The surface that the binder covered on its target, the head decoration protein from Mesorhizobium, was built mainly from neighbouring strands and the loops beside them. It was a gentle surface, made largely of small side chains such as alanine, threonine and serine, with a tyrosine, a proline and a lysine adding some relief. Proteins of this kind sit on the outside of viral capsids. The binder was a nanobody, a single antibody domain that reaches its target through three loops, CDR1 to CDR3, here helped by framework residues. Every structure and every binding effect described below was computed, not measured, and any of them may be mistaken.

Target sequence: MTDFVRTFRPNGDDGERVPLDQVGLLATPQIEVVSATAYALTKDHHGKILDFTAASAVTLTVPAGLPSDFICGISQGGAGQVTLTASGVTIGEPDDQLSTAAQFVLLTLMAFSADIFRLYGRTA
Starting nanobody sequence: QVQLAESGGGLVQPGGSLRLSCSASGGISGFNYVGWYRQAPGKQRELVASIVTGDEIETNYADSVKGRFTISRDNVEKRVYLEMNNLKPEDTAVYYCNAARLTKEYWGQGTQVTVSS

Modelled complex:
Amino acid sequence: MTDFVRTFRPNGDDGERVPLDQVGLLATPQIEVVSATAYALTKDHHGKILDFTAASAVTLTVPAGLPSDFICGISQGGAGQVTLTASGVTIGEPDDQLSTAAQFVLLTLMAFSADIFRLYGRTA
Amino acid sequence: QVQLAESGGGLVQPGGSLRLSCSASGGISGFNYVGWYRQAPGKQRELVASIVTGDEIETNYADSVKGRFTISRDNVEKRVYLEMNNLKPEDTAVYYCNAARLTKEYWGQGTQVTVSS
């Protein structure tokens, strides 16, 4: 069974039905390329994929005060392993592994309530 | 064990200025991230400003303090400062220094800032 979403026009009118398996062709993910080896999340990263391209190890700090529905993707695009560091927050992961396992890993960081996150994906 | 110390808090009138300082017992230079948080009575602790140092330096500010507060890092004095200008009553809080590296974070005990007529 194929689920559908409705598109919307800029004036608020209902658009066309689009099968969910085709939504990826109509939406482009917001990818932010980051070349720094140390970086921190802000509220403006909500809904984005951060693609870290450094060859050296990367530290990504997760601070308090992000939206309570925050979500972002963390991609290791370069050779440098990306490690998440909490600053005033809780990051849940089954084995307390907060680093990307390999190049091209995509991790998902999701807030479940204010300052309480879970990290999903291939961690190390 | 790393211990952080804040200083520079106090009582100030609206429109005034204060400069907070954060130091670490082993030196602050070993931390990639230093943040200033504040907590007012009955509210959650909130990030005020942060400075990230790697091969580039990046600063971030809460919307409520942009243009009024400046975070900086002094490698000679080995301190991180928060310059607070045009202070308002809503800036009244205990201000905490937070420093992080790798998988560990550290907190100071806090310094009180009170903005009142």
């Amino acid at each position: 069974m194929t689920d559908f979403v409705r598109t919307f026009r800029p004036n608020g009118d209902d658009g066309e039905r689009v099968p969910l398996d085709q939504v990826g062709l109509l939406a482009t993910p917001q990818i932010e390329v980051v070349s720094a080896t140390a970086y921190a999340l802000t509220k403006d990263h909500h809904g984005k994929i951060l693609d870290f391209t450094a060859a050296s190890a990367v530290t990504l700090t997760v601070p308090a005060g992000l939206p309570s529905d925050f979500i972002c993707g963390i991609s290791q695009g370069g050779a440098g392993q990306v490690t998440l560091t909490a600053s005033g927050v809780t990051i849940g992961e089954p084995d307390d592994q907060l680093s990307t396992a390999a190049q091209f890993v995509l991790l998902t960081l999701m807030a479940f309530s204010a300052d309480i996150f879970r990290l999903y994906g291939r961690t190390a | 064990q790393v211990q952080l110390a804040e200083s520079g808090g106090g009582l100030v009138q609206p429109g005034g200025s204060l400069r907070l300082s954060c130091s670490a017992s082993g030196g602050i230079s070993g931390f990639n991230y230093v943040g200033w948080y504040r907590q007012a009575p009955g509210k959650q602790r909130e990030l005020v400003a942060s400075i990230v140092t790697g091969d580039e330096i990046e600063t971030n500010y809460a919307d409520s303090v942009k243009g009024r507060f400046t975070i900086s890092r002094d490698n000679v004095e080995k301190r991180v400062y928060l310059e607070m200008n045009n202070l308002k009553p809503e800036d009244t809080a205990v201000y905490y220094c937070n420093a992080a590296r790798l998988t560990k974070e550290y907190w100071g005990q806090g310094t009180q800032v009170t903005v009142s007529s």

Residues are numbered straight along each chain as shown, not by an antibody numbering scheme.

In the starting design, the nanobody's CDR1 placed Asn32 on the target's Ala38 and Tyr33 over Ala40, Thr61 and Ser87. From CDR2, Val52 packed against the target's Ala38 and Tyr39, Asp55 held Thr37, and Glu58 lay on Tyr39. From CDR3, Asn98 hydrogen-bonded to Ser87, the backbone of Leu102 to the backbone of Thr85, and the side chain of Glu105 to the backbone of Gly88. The framework added Tyr37, which packed on Ala64 and hydrogen-bonded around Ala64 and Ser87, as well as Leu47 on Pro63, Trp107 on Gly88, and a salt bridge from Asp63 to the target's Lys43. This design was the first template.

The first mutation was D55F, in CDR2. Asp55 packed on the target's Thr37 and bonded to it through both its backbone and its side chain. The mutant was a poorer predicted binder, and the template stayed as it was. No reliable placement was predicted for Phe55, so its contacts could not be read. A likely reason is that phenylalanine is bulky and greasy and has no side-chain group that can hydrogen-bond as aspartate's did.

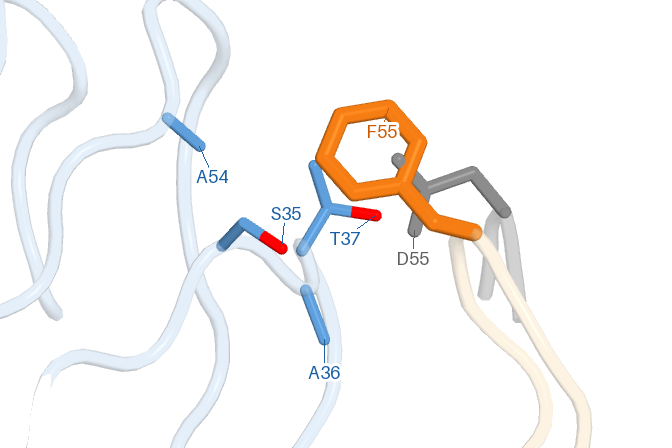
D55F at the target's Ser35, Ala36 and Thr37, with the old side chain in gray, the new one in orange and the target's residues in blue, the mutant being laid onto the earlier design's pose. In every panel, a dashed line is a polar contact in that particular model; the text counts only contacts that most of the models share.

Next came Y33H, in CDR1. Tyr33 packed on the target's Ala40, Thr61 and Ser87. Predicted affinity was much lower, so the template was kept. The model gave no dependable position for His33. Histidine is smaller and more polar than tyrosine, which probably suited this patch of small side chains less well.

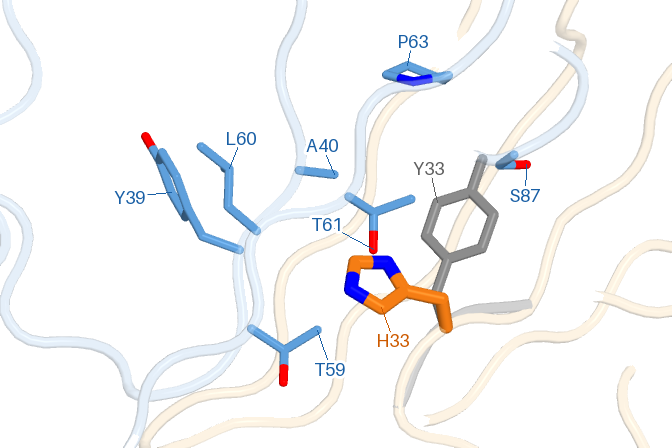
Y33H, laid onto the earlier design's pose, near the target's Ala40, Thr61, Pro63 and Ser87.

The same tyrosine was then replaced in Y33R, which put a long, charged side chain where an aromatic ring had rested on Ala40, Thr61 and Ser87. This mutant, too, was predicted to bind far more weakly, and it was set aside. Arg33 could not be placed with confidence. No acidic target residue was among the contacts of Tyr33, so the new positive charge probably had nothing there to pair with.

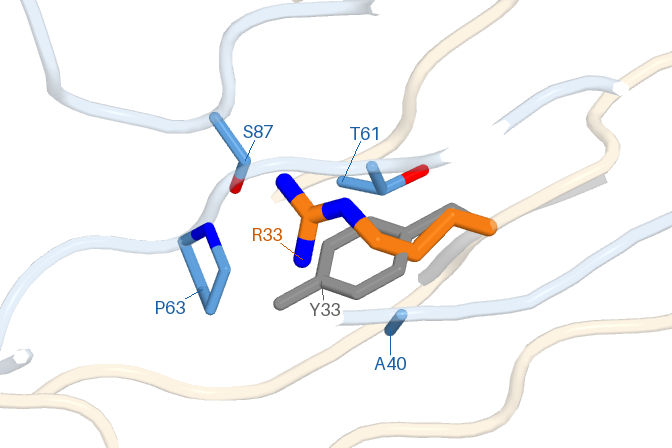
Y33R, laid onto the earlier design's pose, near the target's Ala40, Thr61, Pro63 and Ser87.

Y33F made a subtler change at this position, keeping the ring that lay over the target's Ala40, Thr61 and Ser87 and removing only its hydroxyl group. The predicted effect was strongly positive, and the mutant became the new template. Phe33 packed on the same three residues. Since the tyrosine's hydroxyl had no recorded hydrogen bond to the target, burying it may have carried a cost that phenylalanine avoided.

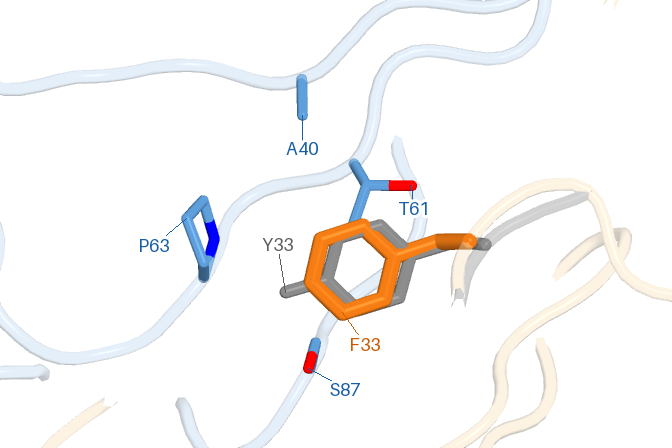
Y33F beside the target's Ala40, Thr61, Pro63 and Ser87.

Attention returned to CDR2 with D55E, which kept the negative charge and lengthened the side chain. In the template, Asp55 packed on the target's Thr37 and used its side chain to bond to that residue's backbone. Predicted affinity was essentially unchanged, and the template was retained. Glu55 kept both contacts and added a hydrogen bond to the side chain of Thr37. The extra bond brought no visible predicted gain; the shared acidic group may be what mattered.

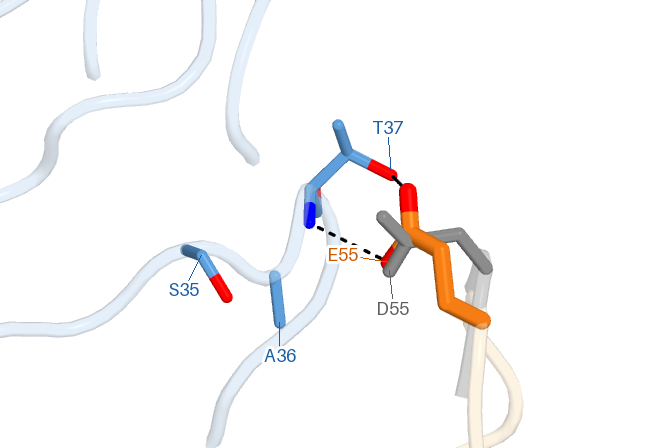
D55E beside the target's Ser35, Ala36 and Thr37.

The next mutant combined three mutations: V52Y and G54L in CDR2, and N98L in CDR3. Val52 packed on the target's Ala38 and Tyr39, Gly54 only grazed Thr37 and Ala38, and Asn98 hydrogen-bonded to Ser87. Together they were predicted to weaken binding severely, and none was carried forward. None of the new side chains had a trustworthy position. Two of the changes added bulk and the third removed a side chain able to hydrogen-bond, but this mutant could not show which did the harm.

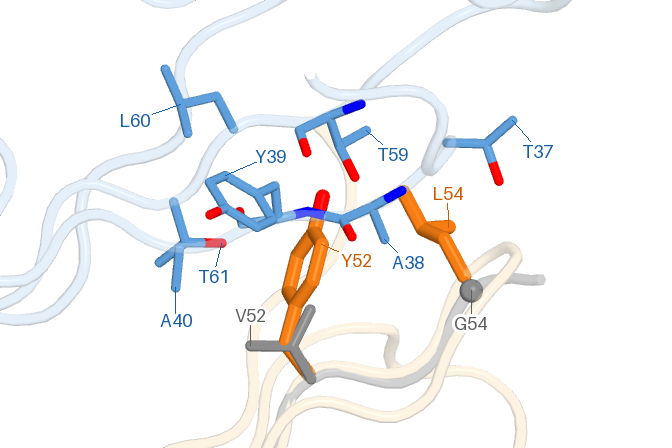
V52Y and G54L, laid onto the earlier design's pose, near the target's Thr37, Ala38, Tyr39 and Ala40.

I57T changed a CDR2 residue that had no lasting contact with the target. The mutant was neither a better nor a poorer predicted binder, and the template did not change. Thr57 made no lasting contact either, which fits a position that had little direct part in the interface.

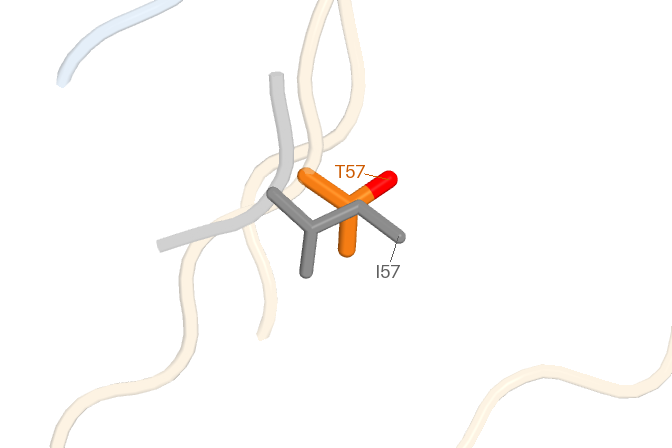
I57T, with no target residue close enough to be drawn.

In CDR3, E105L replaced a glutamate that packed on the target's Ser87 and whose side chain bonded to the backbone of Gly88. The mutant was a far poorer predicted binder, and the template held. Leu105 had no dependable predicted position. Leucine cannot hydrogen-bond through its side chain, and a greasy group was probably a poor match for this polar spot.

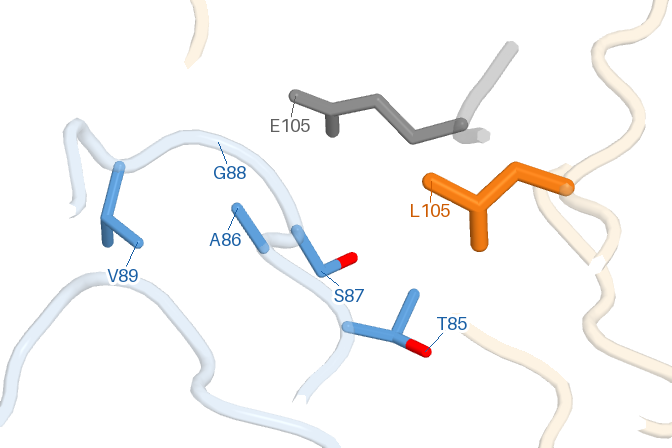
E105L near the target's Thr85, Ala86, Ser87 and Gly88.

V52F took up Val52 by itself, exchanging a compact side chain that packed on the target's Ala38 and Tyr39 for a large aromatic one. It was predicted to bind much more weakly, and the template was left alone. Phe52 could not be placed reliably. The likeliest reason is size: the ring may have needed more room than the valine had.

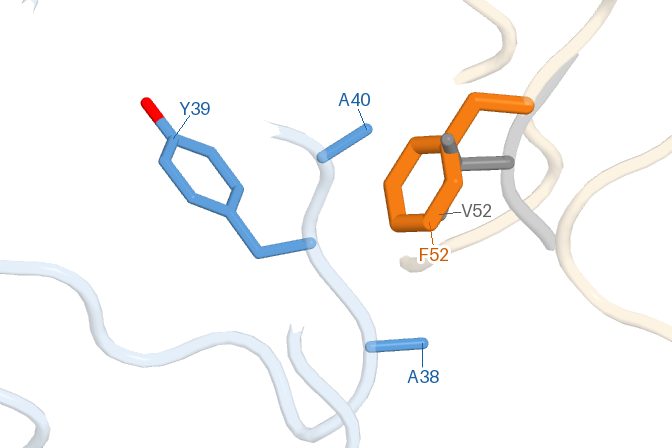
V52F near the target's Ala38, Tyr39 and Ala40.

E58Y also fell in CDR2. Glu58 had rested on the target's Tyr39 in the starting design, but in the current template it had no lasting contact. The mutation was predicted to strengthen binding, and Tyr58 was carried into the template. It packed on the target's Ala36 and Tyr39. An aromatic ring offers a broad face to such neighbours, which probably suited them better than a charged glutamate.

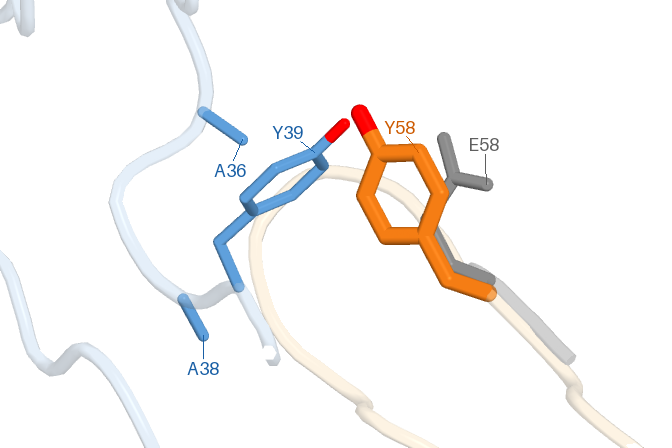
E58Y beside the target's Ala36, Ala38 and Tyr39.

E105T revisited the glutamate on the target's Ser87 and Gly88, this time with a smaller side chain that was still polar. Predicted affinity came out about level, so Glu105 remained. Thr105 still packed on Ser87 but lost the bond to the backbone of Gly88. Elsewhere, the binder's Asn60 gained packing on the target's Thr42, while Asp55 lost packing on Ala36. The glutamate's hydrogen bond therefore did not seem essential, perhaps because a small polar side chain still suited the spot.

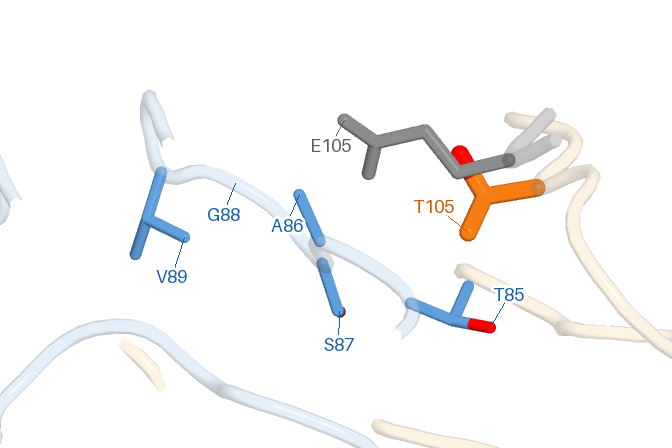
E105T near the target's Thr85, Ala86, Ser87 and Gly88.

L102G stripped a CDR3 residue of its side chain. Leu102's recorded contact was a hydrogen bond between its backbone and that of the target's Thr85. The mutant was a better predicted binder and became the template. Gly102 made the same backbone bond. That explains why the leucine side chain could be spared, though the contacts do not show why losing it helped.

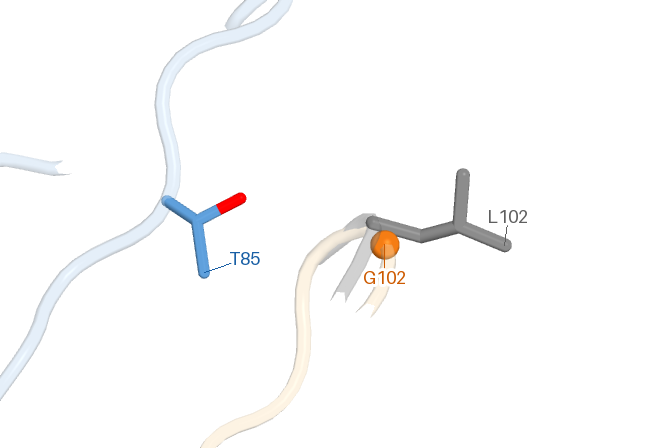
L102G beside the target's Thr85.

G102W then put the largest of the natural side chains at that position, where Gly102 was bonded through its backbone to Thr85. The predicted effect was strongly negative, and glycine stayed in the template. Trp102 had no reliable placement. So large a group probably could not fit while the backbone stayed close to the target.

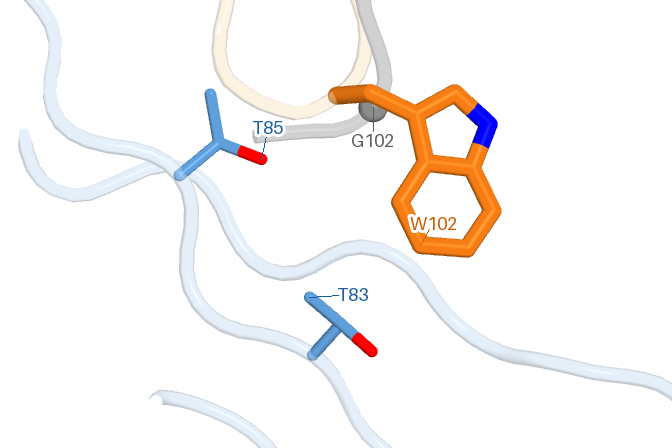
G102W near the target's Thr83 and Thr85.

V52M tried a longer, flexible side chain in place of Val52, which in this template packed on the target's Ala38, Tyr39 and Ala40. Predicted affinity was far lower, and valine was kept. Met52 nevertheless packed on the same three residues, and the only recorded loss was the packing of the binder's Phe33 on Pro63. Those contacts hardly account for so large a drop; methionine's extra length may have strained the fit.

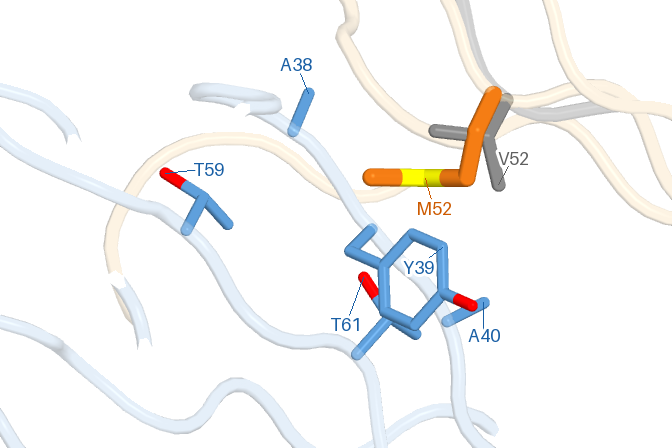
V52M beside the target's Ala38, Tyr39, Ala40 and Thr61.

Another triple mutant joined F33W in CDR1 to K104Y and E105R in CDR3. Phe33 packed on the target's Ala40, Thr61, Pro63 and Ser87, Lys104 brushed Thr85, and Glu105 held Ser87 and the backbone of Gly88. The combination was predicted to bind far more weakly, and the template was unchanged. No new side chain was placed with confidence. Added bulk at 33 and a reversed charge at 105 are both plausible causes, but they could not be separated here.

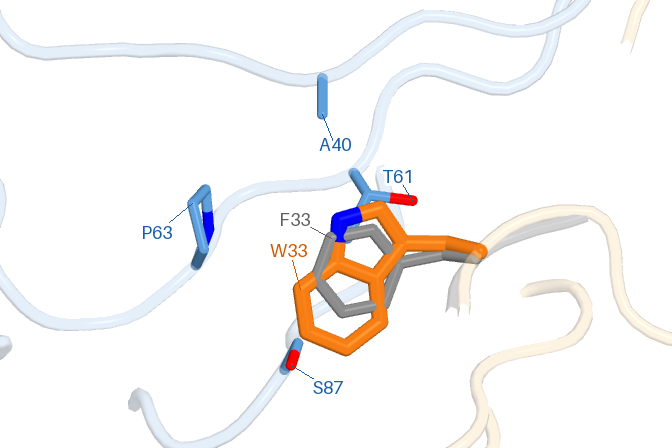
F33W, laid onto the earlier design's pose, near the target's Ala40, Thr61, Pro63 and Ser87.

The following mutant combined N32H and V34F in CDR1 with R101E in CDR3. Asn32 packed on the target's Ala38, while Val34 and Arg101 had no lasting contact. The trio was predicted to bind more tightly, and all three mutations entered the template. His32 still packed on Ala38, Phe34 touched nothing on the target for long, and Glu101 lightly met Thr59 and Thr85, while Phe33 lost its packing on Pro63. These small shifts do not explain the gain, nor do they show which mutation earned it.

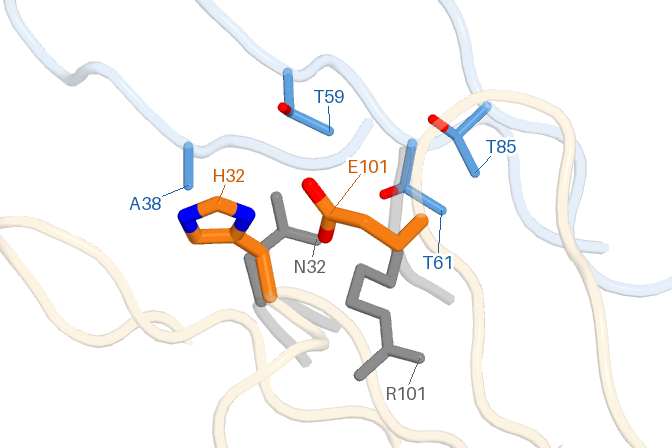
N32H and R101E near the target's Ala38, Thr59, Thr61 and Thr85.

E101D shortened the new acidic side chain, which had only light contact with the target's Thr59 and Thr85. The mutant was predicted to bind about as well as the template, which was not replaced. Asp101 lost those light touches, and the side chain of Asp55 lost its bond to the backbone of Thr37. Aspartate's shorter reach probably explains the lost touches at 101, which seemed to matter little.

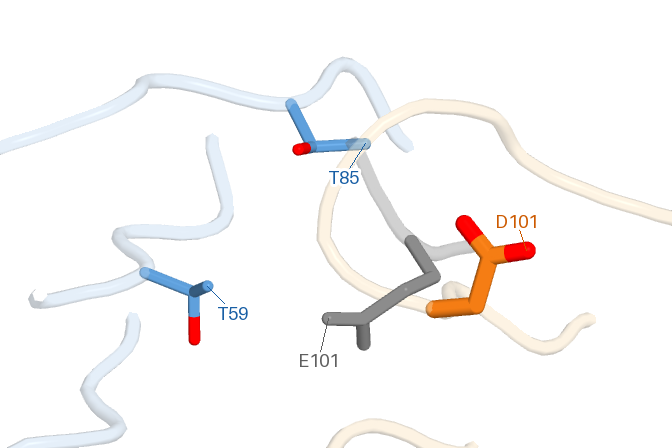
E101D near the target's Thr59 and Thr85.

The best design overall was therefore the template carrying N32H, Y33F, V34F, E58Y, R101E and L102G, a far better predicted binder than the starting nanobody.

Final nanobody sequence: QVQLAESGGGLVQPGGSLRLSCSASGGISGFHFFGWYRQAPGKQRELVASIVTGDEIYTNYADSVKGRFTISRDNVEKRVYLEMNNLKPEDTAVYYCNAAEGTKEYWGQGTQVTVSS

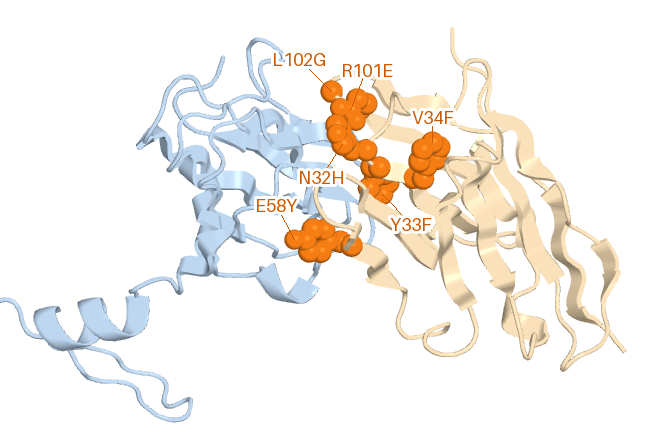
The whole final complex, with the target in pale blue, the binder in pale orange and the side chains that differ from the start as orange spheres.

For this target, the predictions favored a nanobody that met a small-featured surface with closely fitted side chains. Position 33 called for an aromatic ring without a polar end: phenylalanine was preferred to tyrosine, while histidine and arginine fared badly, and tryptophan was tried only in company. Position 52 favored compact valine over phenylalanine and methionine, even though methionine kept the contacts. Position 55 suited a short or longer acid facing Thr37, but not phenylalanine. At 58, tyrosine was favored against Ala36 and Tyr39. Position 102 worked through its backbone, so glycine was favored and tryptophan was to be avoided. Position 105 accepted glutamate or threonine beside Ser87, but not leucine.

The benefit of histidine at 32, phenylalanine at 34 and glutamate at 101 was seen only for the three together, and aspartate did as well as glutamate at 101. Asn98 kept its hydrogen bond to Ser87 in the final design, but it was changed only within a failed combination. Tyr37, Leu47, Asp63 and Trp107 also carried the modelled interface; they were never varied, so keeping them is a cautious reading of their contacts, not a tested lesson.